# What Does the COQ10 START Domain Ask of a Minibinder?

## The starting design and how it sits

What is the target? It is the Coenzyme Q-binding protein COQ10 START domain-containing protein from Anaerolineales.

Target sequence: MEFRGSVAVAADQTAVWHILTTPSLVSQCTPRLQGWAALETDAQFQLKFTWGRGSSTVIIPLVLIWQTVTPPTYLQWQGQAQMGSTAVPLQGDFHLSTSDTRQTNLTFSAQLNPPNKFIGHMIQNTAPRLIEHFFNCFKKTVEAV

What is set against it? A 67-residue minibinder, built from short helices joined by loops.

Starting binder sequence: DDEKVEKLFKEFRKDDFDDEDAPVLRALKALLSGDFDDEDLPPVDLQEVLDSPLFKKFAEKFEEYMA

Folding the sequences together gives this model.
Amino acid sequence: MEFRGSVAVAADQTAVWHILTTPSLVSQCTPRLQGWAALETDAQFQLKFTWGRGSSTVIIPLVLIWQTVTPPTYLQWQGQAQMGSTAVPLQGDFHLSTSDTRQTNLTFSAQLNPPNKFIGHMIQNTAPRLIEHFFNCFKKTVEAV
Amino acid sequence: DDEKVEKLFKEFRKDDFDDEDAPVLRALKALLSGDFDDEDLPPVDLQEVLDSPLFKKFAEKFEEYMA
Repeated sequence: MEFRGSVAVAADQTAVWHILTTPSLVSQCTPRLQGWAALETDAQFQLKFTWGRGSSTVIIPLVLIWQTVTPPTYLQWQGQAQMGSTAVPLQGDFHLSTSDTRQTNLTFSAQLNPPNKFIGHMIQNTAPRLIEHFFNCFKKTVEAV
Repeated sequence: DDEKVEKLFKEFRKDDFDDEDAPVLRALKALLSGDFDDEDLPPVDLQEVLDSPLFKKFAEKFEEYMA
């Protein structure tokens, strides 16, 4: 299954790239993120997402790896989300391009193979709202700098 | 299709699962619909549910119904 999105940011490409590739800044726009940590390298990260609240809280660990980084244009990543004992591999990228104005276009894609149709439907019903929230927050954050 | 998913859960409760499974099935339905308001989520350990034989049975039935 595949997800795509794009946003136009009223900032130069270097500013957009800096925030996109600064985990302490970009994480502030990541919904449901309980915490994150850099692992052994500056390109590997442990993320923890929450579902529910209080005694019903579920934590979904995700390991994310920056695979190809071409500043200030392209970031390819891959990861693995742990849903119980089931691992869900995912991969994707971010592309930056400059329009004719002082505006940067950020394009996102992600691909994953859910292990069954239930997990596939769950992801399909939740991911678009999380992606939209991220892009709205990211745009506001960059434009406020 | 949300209506198709709702129908499936009604059929599952009646024919394929015991009344004792109802809290787990409500949690799975909330998870599938993306309606994860904390106030409506039943008190179950979803990580244990996702690893359980019950979930494997549910996921199998779900695949058959949505095929």

How does the starting design sit? In the model, helices 2 and 4 close around the target's Phe118, a greasy side chain on a helix that also offers His121, Met122 and Asn125. Binder residues Leu28, Leu31, Leu32, Phe55, Phe58 and Phe62 all touch Phe118. Helix 3 lies along the target's strands, where Leu46 and Gln47 meet Val58, and Asp51 hydrogen-bonds to Ser85. The loop after helix 2 reaches Trp51, Thr126 and Arg129.

How far can this be trusted? Structures and outcomes alike are computed, not measured. Each variant below is compared with the reference, meaning the best design so far.

## Gly34 to Gln with Phe36 to Trp

What if the loop after helix 2 takes two larger side chains, Gln at 34 and Trp at 36?

The pair is predicted to be harmless, with no real change, and the reference stays. In the reference, Gly34 hydrogen-bonds through its backbone to the target's Arg129, and Phe36 packs against Arg32, Trp51 and Thr126. The variant's pose is too uncertain to show what replaces these contacts. Trp is at least still aromatic, which may help it stand in for Phe.

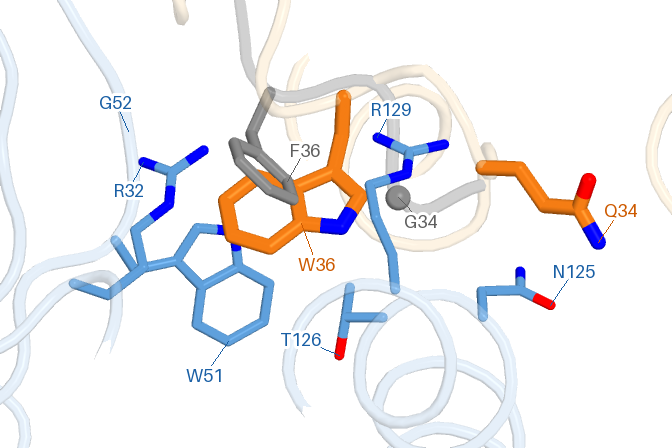
Binder mutations Gly34 to Gln and Phe36 to Trp near the target's Arg32, Trp51, Gly52, Asn125, Thr126 and Arg129; old side chains are gray, new ones orange and target residues blue. Throughout, dashed lines are the polar contacts of just the one model drawn; the text counts only contacts that most of the models share.

## Leu46 to Tyr

Helix 3 faces the target's strands. What does an aromatic ring bring at position 46?

This variant is predicted to bind better, and it becomes the reference. Leu46 packs on the target's Val58, and Tyr46 does too. Probably the larger ring simply covers more of the strand surface. Elsewhere, the binder's Val5 now meets His121 and Leu41 meets Gly52.

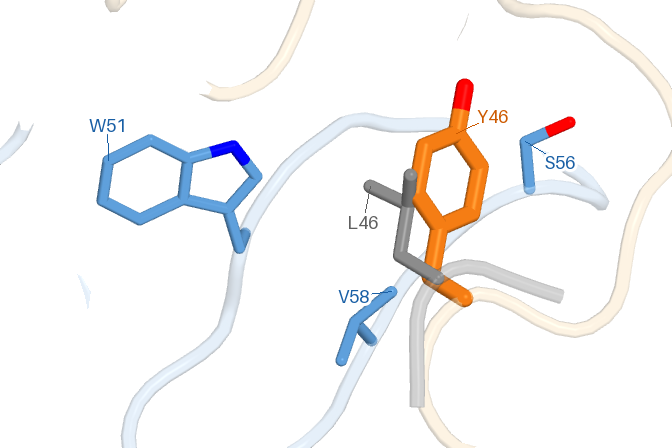
Leu46 to Tyr on the binder, with the target's Trp51, Ser56 and Val58.

## Leu32 to Lys with Leu50 to Gly

Can helix 2 carry a charge at 32 while helix 3 gives up its side chain at 50?

The variant is predicted to bind far worse, so the reference stays. Leu32 packs on the target's Phe118 and His121, and its backbone hydrogen-bonds to Asn125; Leu50 packs on Met83. The new pose is not reliable enough to read. A likely reason is that a charged Lys is poorly suited to a greasy surface, though the loss at 50 may matter as much.

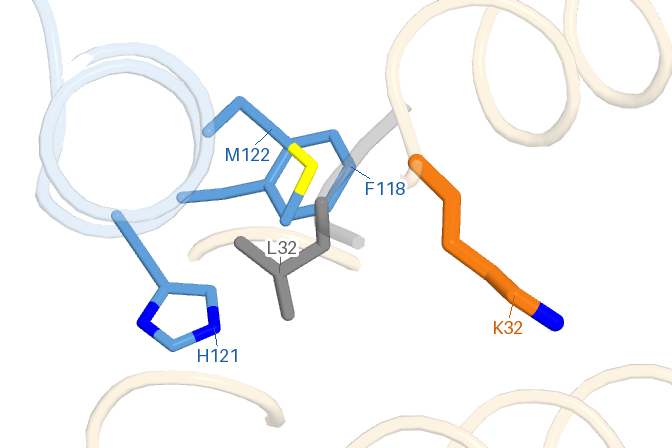
Leu32 to Lys on the binder, with the target's Phe118, His121 and Met122.

## Asp37 to Glu with Glu63 to Lys

One mutation keeps the charge in the loop; the other reverses it on helix 4. How does the pair fare?

It is predicted to be harmful, and is not carried forward. In the reference, Asp37 forms a salt bridge with the target's Arg32 and a backbone hydrogen bond to Arg53. Glu63 packs on Lys117, and its side chain hydrogen-bonds to that residue's backbone. The variant's own contacts cannot be read with confidence, but Lys63 would probably repel the target's Lys117.

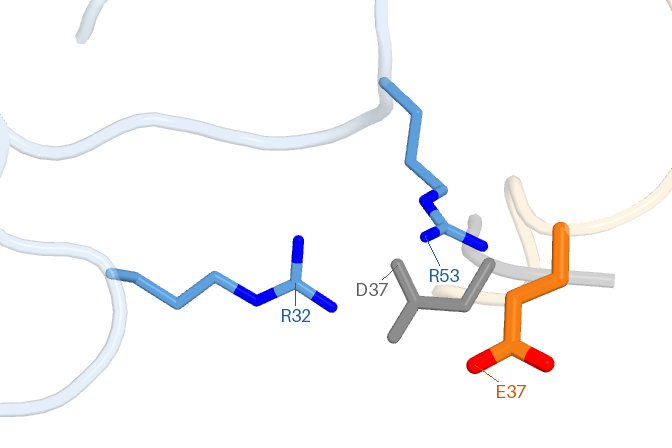
Asp37 to Glu on the binder, with the target's Arg32 and Arg53.

## Leu32 to Ile

Does position 32 on helix 2 care which branched, greasy side chain it holds?

Apparently not: the mutation is predicted to be harmless, and the reference stays as it is. Ile32 keeps the packing on the target's Phe118 and His121, as well as the backbone hydrogen bond to Asn125. The two side chains are alike in size and greasiness, which probably explains the tie.

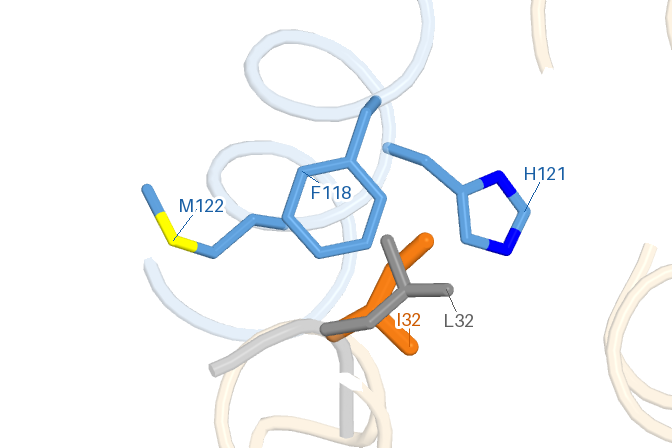
Leu32 to Ile on the binder, with the target's Phe118, His121 and Met122.

## Phe58 to Asp

What if helix 4 swaps an aromatic ring for a small acid at position 58?

The variant is predicted to bind far worse and is dropped. Phe58 packs on the target's Phe118 in the reference. No dependable pose shows where Asp58 goes, but a negative charge is likely a poor partner for that greasy ring.

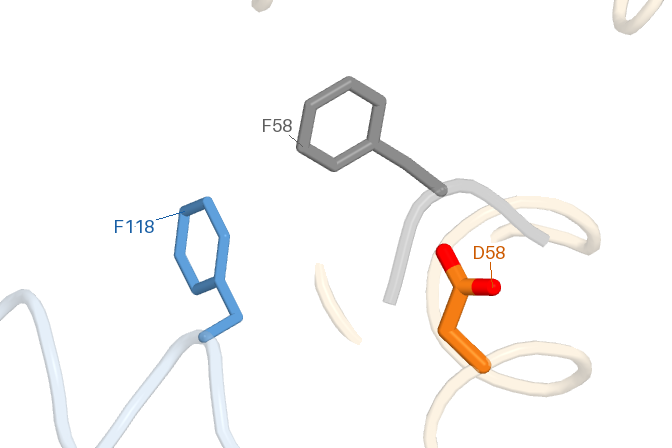
Phe58 to Asp, with the variant laid onto the earlier design's pose beside the target's Phe118.

## Leu50 to Phe with Glu63 to Gln

Now helix 3 gains a ring at 50, and helix 4 loses a charge at 63. Do these go well together?

Together they are predicted to bind far better, and both join the reference. Leu50 touches only the target's Met83, while Phe50 reaches Val58, Ile60 and Met83, probably because it is larger. Gln63 keeps Glu63's packing on Lys117 and its side-chain hydrogen bond to that residue's backbone. Salt bridges also appear from the binder's Asp35 to Arg129 and from Asp38 to Arg32. The two mutations are not separated, so the credit is shared.

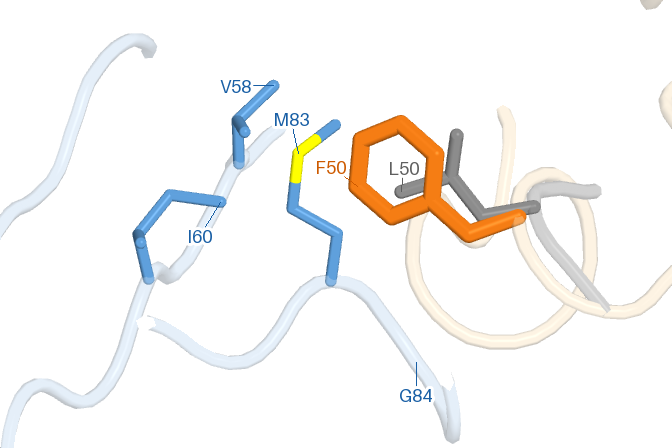
Leu50 to Phe on the binder, with the target's Val58, Ile60, Met83 and Gly84.

## Glu39 to Gln

How much does the loop depend on the negative charge at position 39?

Very little, it seems: the mutation is predicted to be harmless, and the reference is unchanged. Glu39 forms a salt bridge with the target's Arg53, and Gln39 holds no steady contact. Asp38 also loses its links to Arg32 and Gly52, while Leu31 regains Phe118 and Gln47 gains a hydrogen bond to the backbone of Gln82. Those gains may offset the losses.

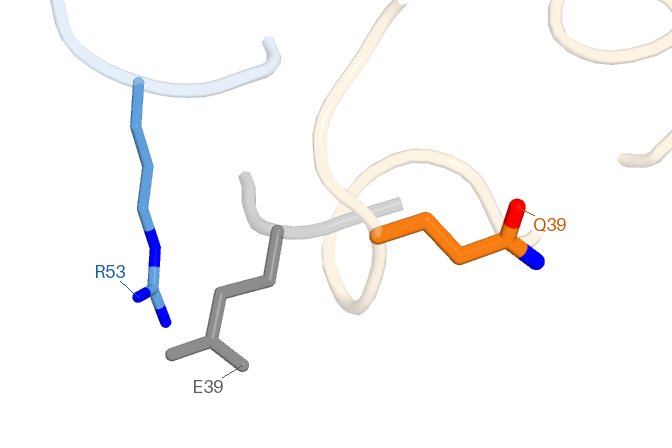
Glu39 to Gln on the binder, with the target's Arg53.

## Leu32 to Lys with Tyr46 to Arg

What follows when helices 2 and 3 each receive a positive charge?

The pair is predicted to be very harmful and goes no further. Leu32 sits on the target's Phe118 and His121, and Tyr46 on Ser56 and Val58. The modelled pose is too doubtful to trace either new side chain. Both mutations put charge where the reference has greasy or aromatic packing, a plausible reason for the drop.

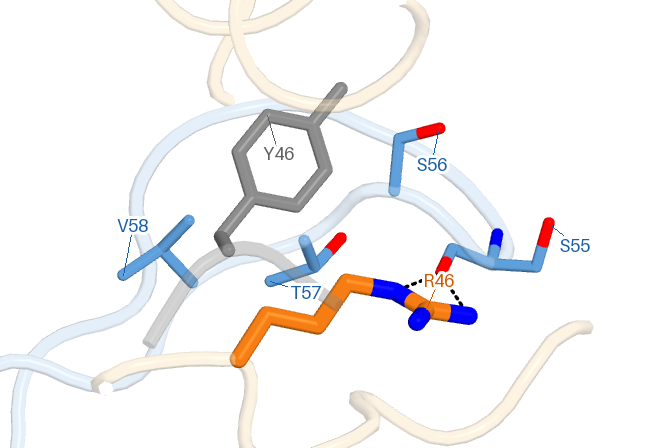
Tyr46 to Arg on the binder, with the target's Ser55, Ser56, Thr57 and Val58.

## Asp38 to Glu with Phe50 to Val

A longer acid enters the loop and a smaller greasy residue enters helix 3. Is that a fair trade?

The variant is predicted to bind far worse, and the reference holds. Asp38 has a salt bridge with the target's Arg32 and a side-chain hydrogen bond to the backbone of Gly52; Glu38 makes only loose contact with Gly52 and Arg53. Phe50 packs on Val58, Ile60 and Met83, but Val50 keeps Met83 alone, likely because it is smaller. Which loss weighs more is not resolved.

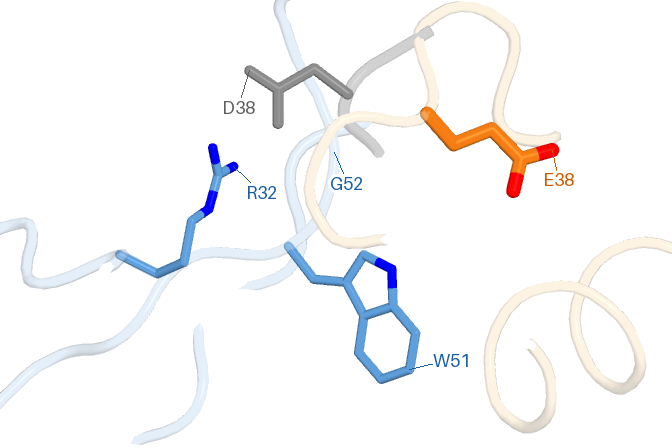
Asp38 to Glu on the binder, with the target's Arg32, Trp51 and Gly52.

## Phe58 to Glu with Met66 to Gln

Would a longer acid suit position 58, with a polar residue at 66 near the binder's end?

This variant, too, is predicted to bind far worse, so neither mutation is kept. Phe58 packs on the target's Phe118, and Met66 hydrogen-bonds through its backbone to Lys117. The variant's contacts are uncertain. As with Asp at 58, a charge facing Phe118 is the likelier problem, although Gln66 may contribute.

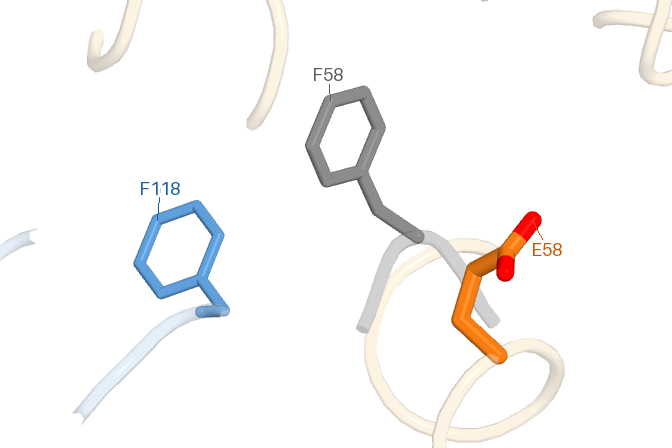
Phe58 to Glu, with the variant laid onto the earlier design's pose beside the target's Phe118.

## Tyr46 to Ser

Position 46 is tested alone again. Can a small hydroxyl-bearing residue replace Tyr?

It is predicted to be very harmful, and Tyr46 stays. In place of the ring's packing on the target's Ser56 and Val58, Ser46 has only faint contacts along the strands. The whole pose shifts, and the salt bridges from Asp35 to Arg129 and from Asp38 to Arg32 disappear. Ser is probably too small to fill the space the ring leaves.

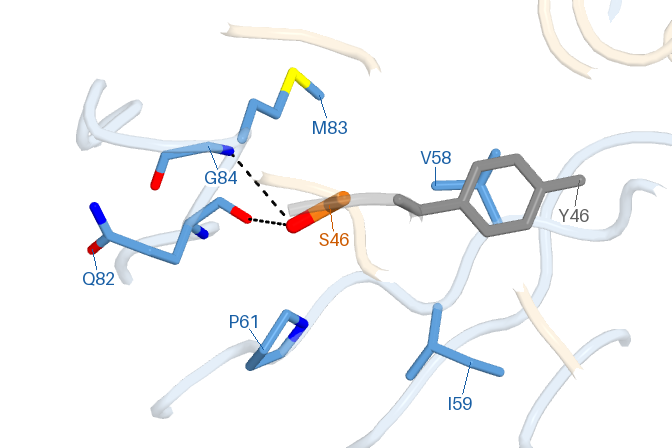
Tyr46 to Ser, with the old binder laid onto the new pose near the target's Val58, Ile59, Pro61, Gln82, Met83 and Gly84.

## Val44 to Lys with Phe50 to Leu

What if a Lys enters the loop before helix 3 while position 50 returns to Leu?

The combination is predicted to bind far worse and is set aside. Val44 has only light contact with the target's Ser55 and Ser56, and Lys44 has none that lasts. Phe50 packs on Val58, Ile60 and Met83, whereas Leu50 merely grazes Met83 and Gly84. The pose shifts as well. Losing the larger ring is a reasonable suspect, but Lys44 is not ruled out.

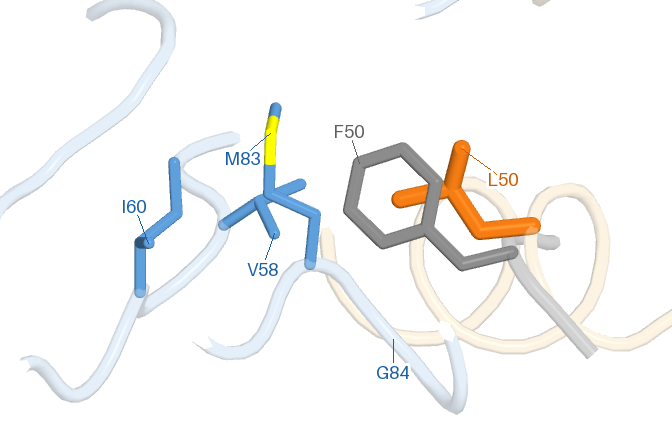
Phe50 to Leu on the binder, with the target's Val58, Ile60, Met83 and Gly84.

## Phe55 to Tyr with Phe62 to Met

Helix 4 trades two Phe residues, one for Tyr and one for Met. What changes around Phe118?

The variant is predicted to bind far better, and both mutations enter the reference. Tyr55 still packs on the target's Phe118, adds Ile119 and hydrogen-bonds to Asn116, an option its hydroxyl probably opens. Met62 keeps Phe62's packing on Lys117, Phe118 and His121. The binder's Asp2 also gains hydrogen bonds to His121 and Asn125, while Asp38 loses its links to Arg32 and Gly52. The share owed to each mutation is unknown.

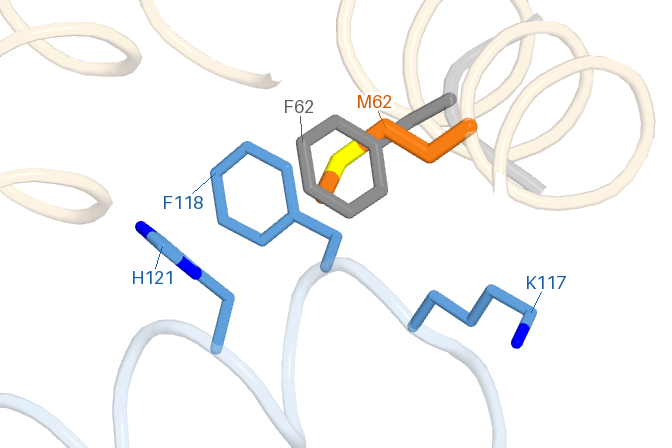
Phe62 to Met on the binder, with the target's Lys117, Phe118 and His121.

## Asp2 to Lys with Gln63 to Asn

Can helix 1 reverse its charge at position 2 while helix 4 shortens its amide at 63?

The pair is predicted to bind worse, and the reference remains. Asp2 hydrogen-bonds to the target's His121 and Asn125; Lys2 is left with weak contact to both. Asn63 keeps the packing on Asn116 and the side-chain hydrogen bond to Lys117's backbone, but no longer packs on Lys117, perhaps because it is shorter. The two effects are not separated.

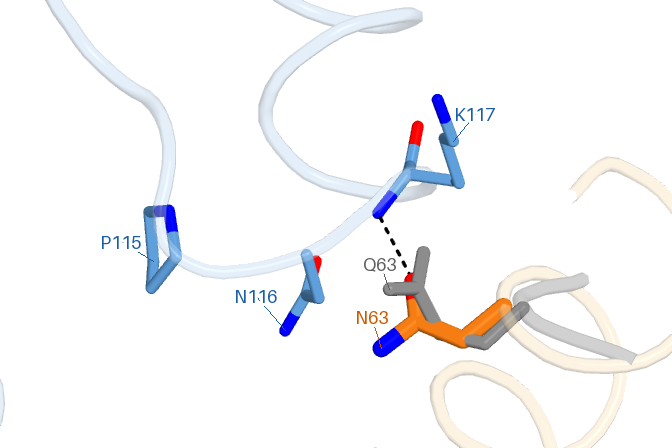
Gln63 to Asn on the binder, with the target's Pro115, Asn116 and Lys117.

## Leu32 to Gln with Phe50 to Lys

How do two greasy contact points tolerate polar replacements, Gln on helix 2 and Lys on helix 3?

Badly: the variant is predicted to be very harmful and is discarded. Leu32 packs on the target's Phe118 and His121, while Phe50 now meets Ile60, Met83, Ile119 and Met122. The variant's pose is not dependable. Polar and charged groups probably fit poorly among these greasy neighbors.

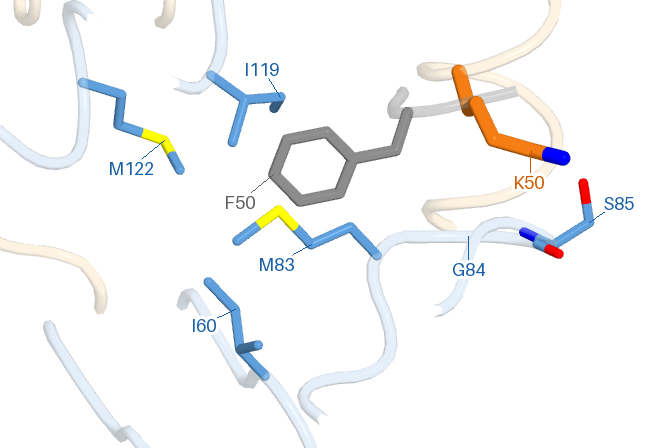
Phe50 to Lys, with the variant laid onto the earlier design's pose near the target's Ile60, Met83, Gly84, Ser85, Ile119 and Met122.

## Ala59 to Glu

Ala59 is a small residue on helix 4. Is there room for something longer and charged?

The mutation is predicted to be very harmful, so Ala59 stays. Ala59 only brushes the target's Asn116 and Phe118, and Glu59 actually packs on both. Yet Phe50 and Tyr55 lose Ile119, and Gln63 loses Asn116. The bulkier side chain may be crowding its neighbors out.

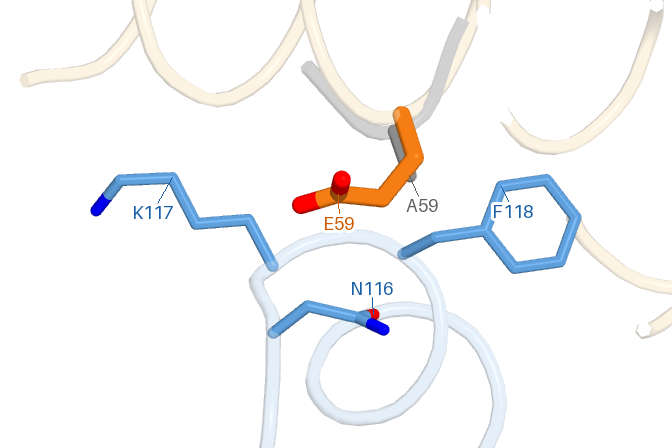
Ala59 to Glu on the binder, with the target's Asn116, Lys117 and Phe118.

## Asp35 to Gly with Phe50 to Tyr

Does position 50 accept a ring with a hydroxyl, when the loop also loses its acid at 35?

The variant is predicted to bind worse, and the reference is kept. Tyr50 packs on the target's Met83 and Gly84 but gives up Ile60, Ile119 and Met122, perhaps because its hydroxyl is less at home among greasy side chains. Residue 35 has only slight contact with Arg129 before and after, though losing its charge could also count.

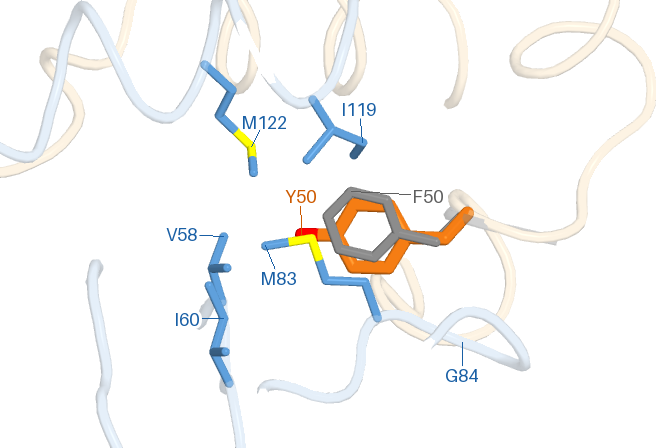
Phe50 to Tyr on the binder, with the target's Val58, Ile60, Met83, Gly84, Ile119 and Met122.

## Leu28 to Ile with Phe50 to Leu

What if helix 2 takes Ile at 28 and helix 3 takes Leu at 50?

The pair is predicted to be harmful, and the reference stands. Ile28 packs on the target's Phe118 just as Leu28 does. Leu50 keeps Met83 but loses Ile60, Ile119 and Met122, which its smaller size may explain. The contacts point toward position 50, without proving it.

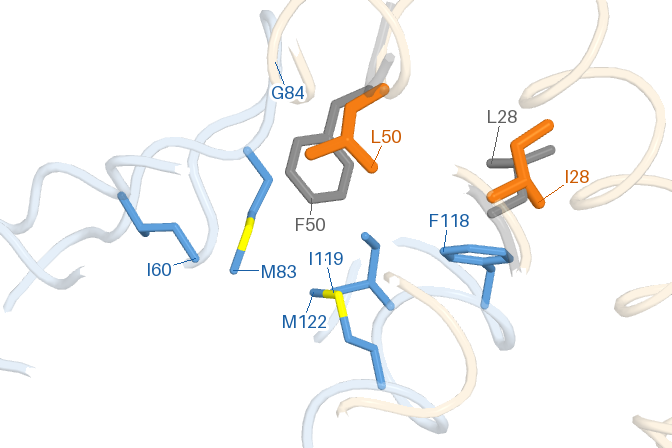
Leu28 to Ile and Phe50 to Leu on the binder, with the target's Ile60, Met83, Gly84, Phe118, Ile119 and Met122.

## The best design

Which design comes out ahead? It is the reference carrying Leu46 to Tyr, Leu50 to Phe, Phe55 to Tyr, Phe62 to Met and Glu63 to Gln. It is predicted to bind far better than the starting design, with a confident modelled interface.

Final binder sequence: DDEKVEKLFKEFRKDDFDDEDAPVLRALKALLSGDFDDEDLPPVDYQEVFDSPLYKKFAEKMQEYMA

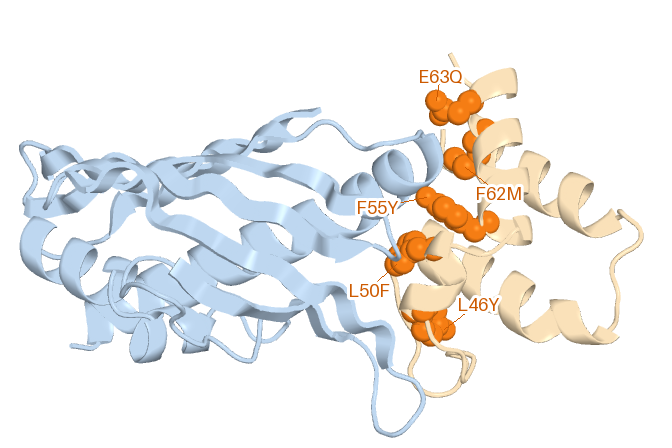
The whole final complex, with the target pale blue, the binder pale orange and the side chains that differ from the start shown as orange spheres.

## What this target wants from a binder

Which positions carry the interface? The predictions favor greasy side chains from helices 2 and 4 around the target's Phe118. At 32, Leu and Ile serve equally well, while Lys and Gln appear only in harmful pairs. At 58, Phe is favored: Asp alone is very harmful, and Glu fails alongside another mutation. Position 59 favors a small residue, since Glu there is very harmful by itself.

What suits the strands? Position 46 favors Tyr over Leu and, by a wide margin, over Ser. Position 50 seems to want Phe, which reaches the greasy patch around Ile60 and Met83. Every replacement tried for it fares worse, but always with a second mutation, so this lesson is less certain.

Where does polarity help? Around the edges. Tyr55 and Asp2 hydrogen-bond to the target's helix, and Gln63 to the backbone of Lys117, though none of these is tested alone. Loop charges are not all essential, as the harmless loss of Glu39 suggests.

What should be avoided? Above all, charge facing Phe118, and probably polar groups or undersized side chains in the patch beneath helix 3.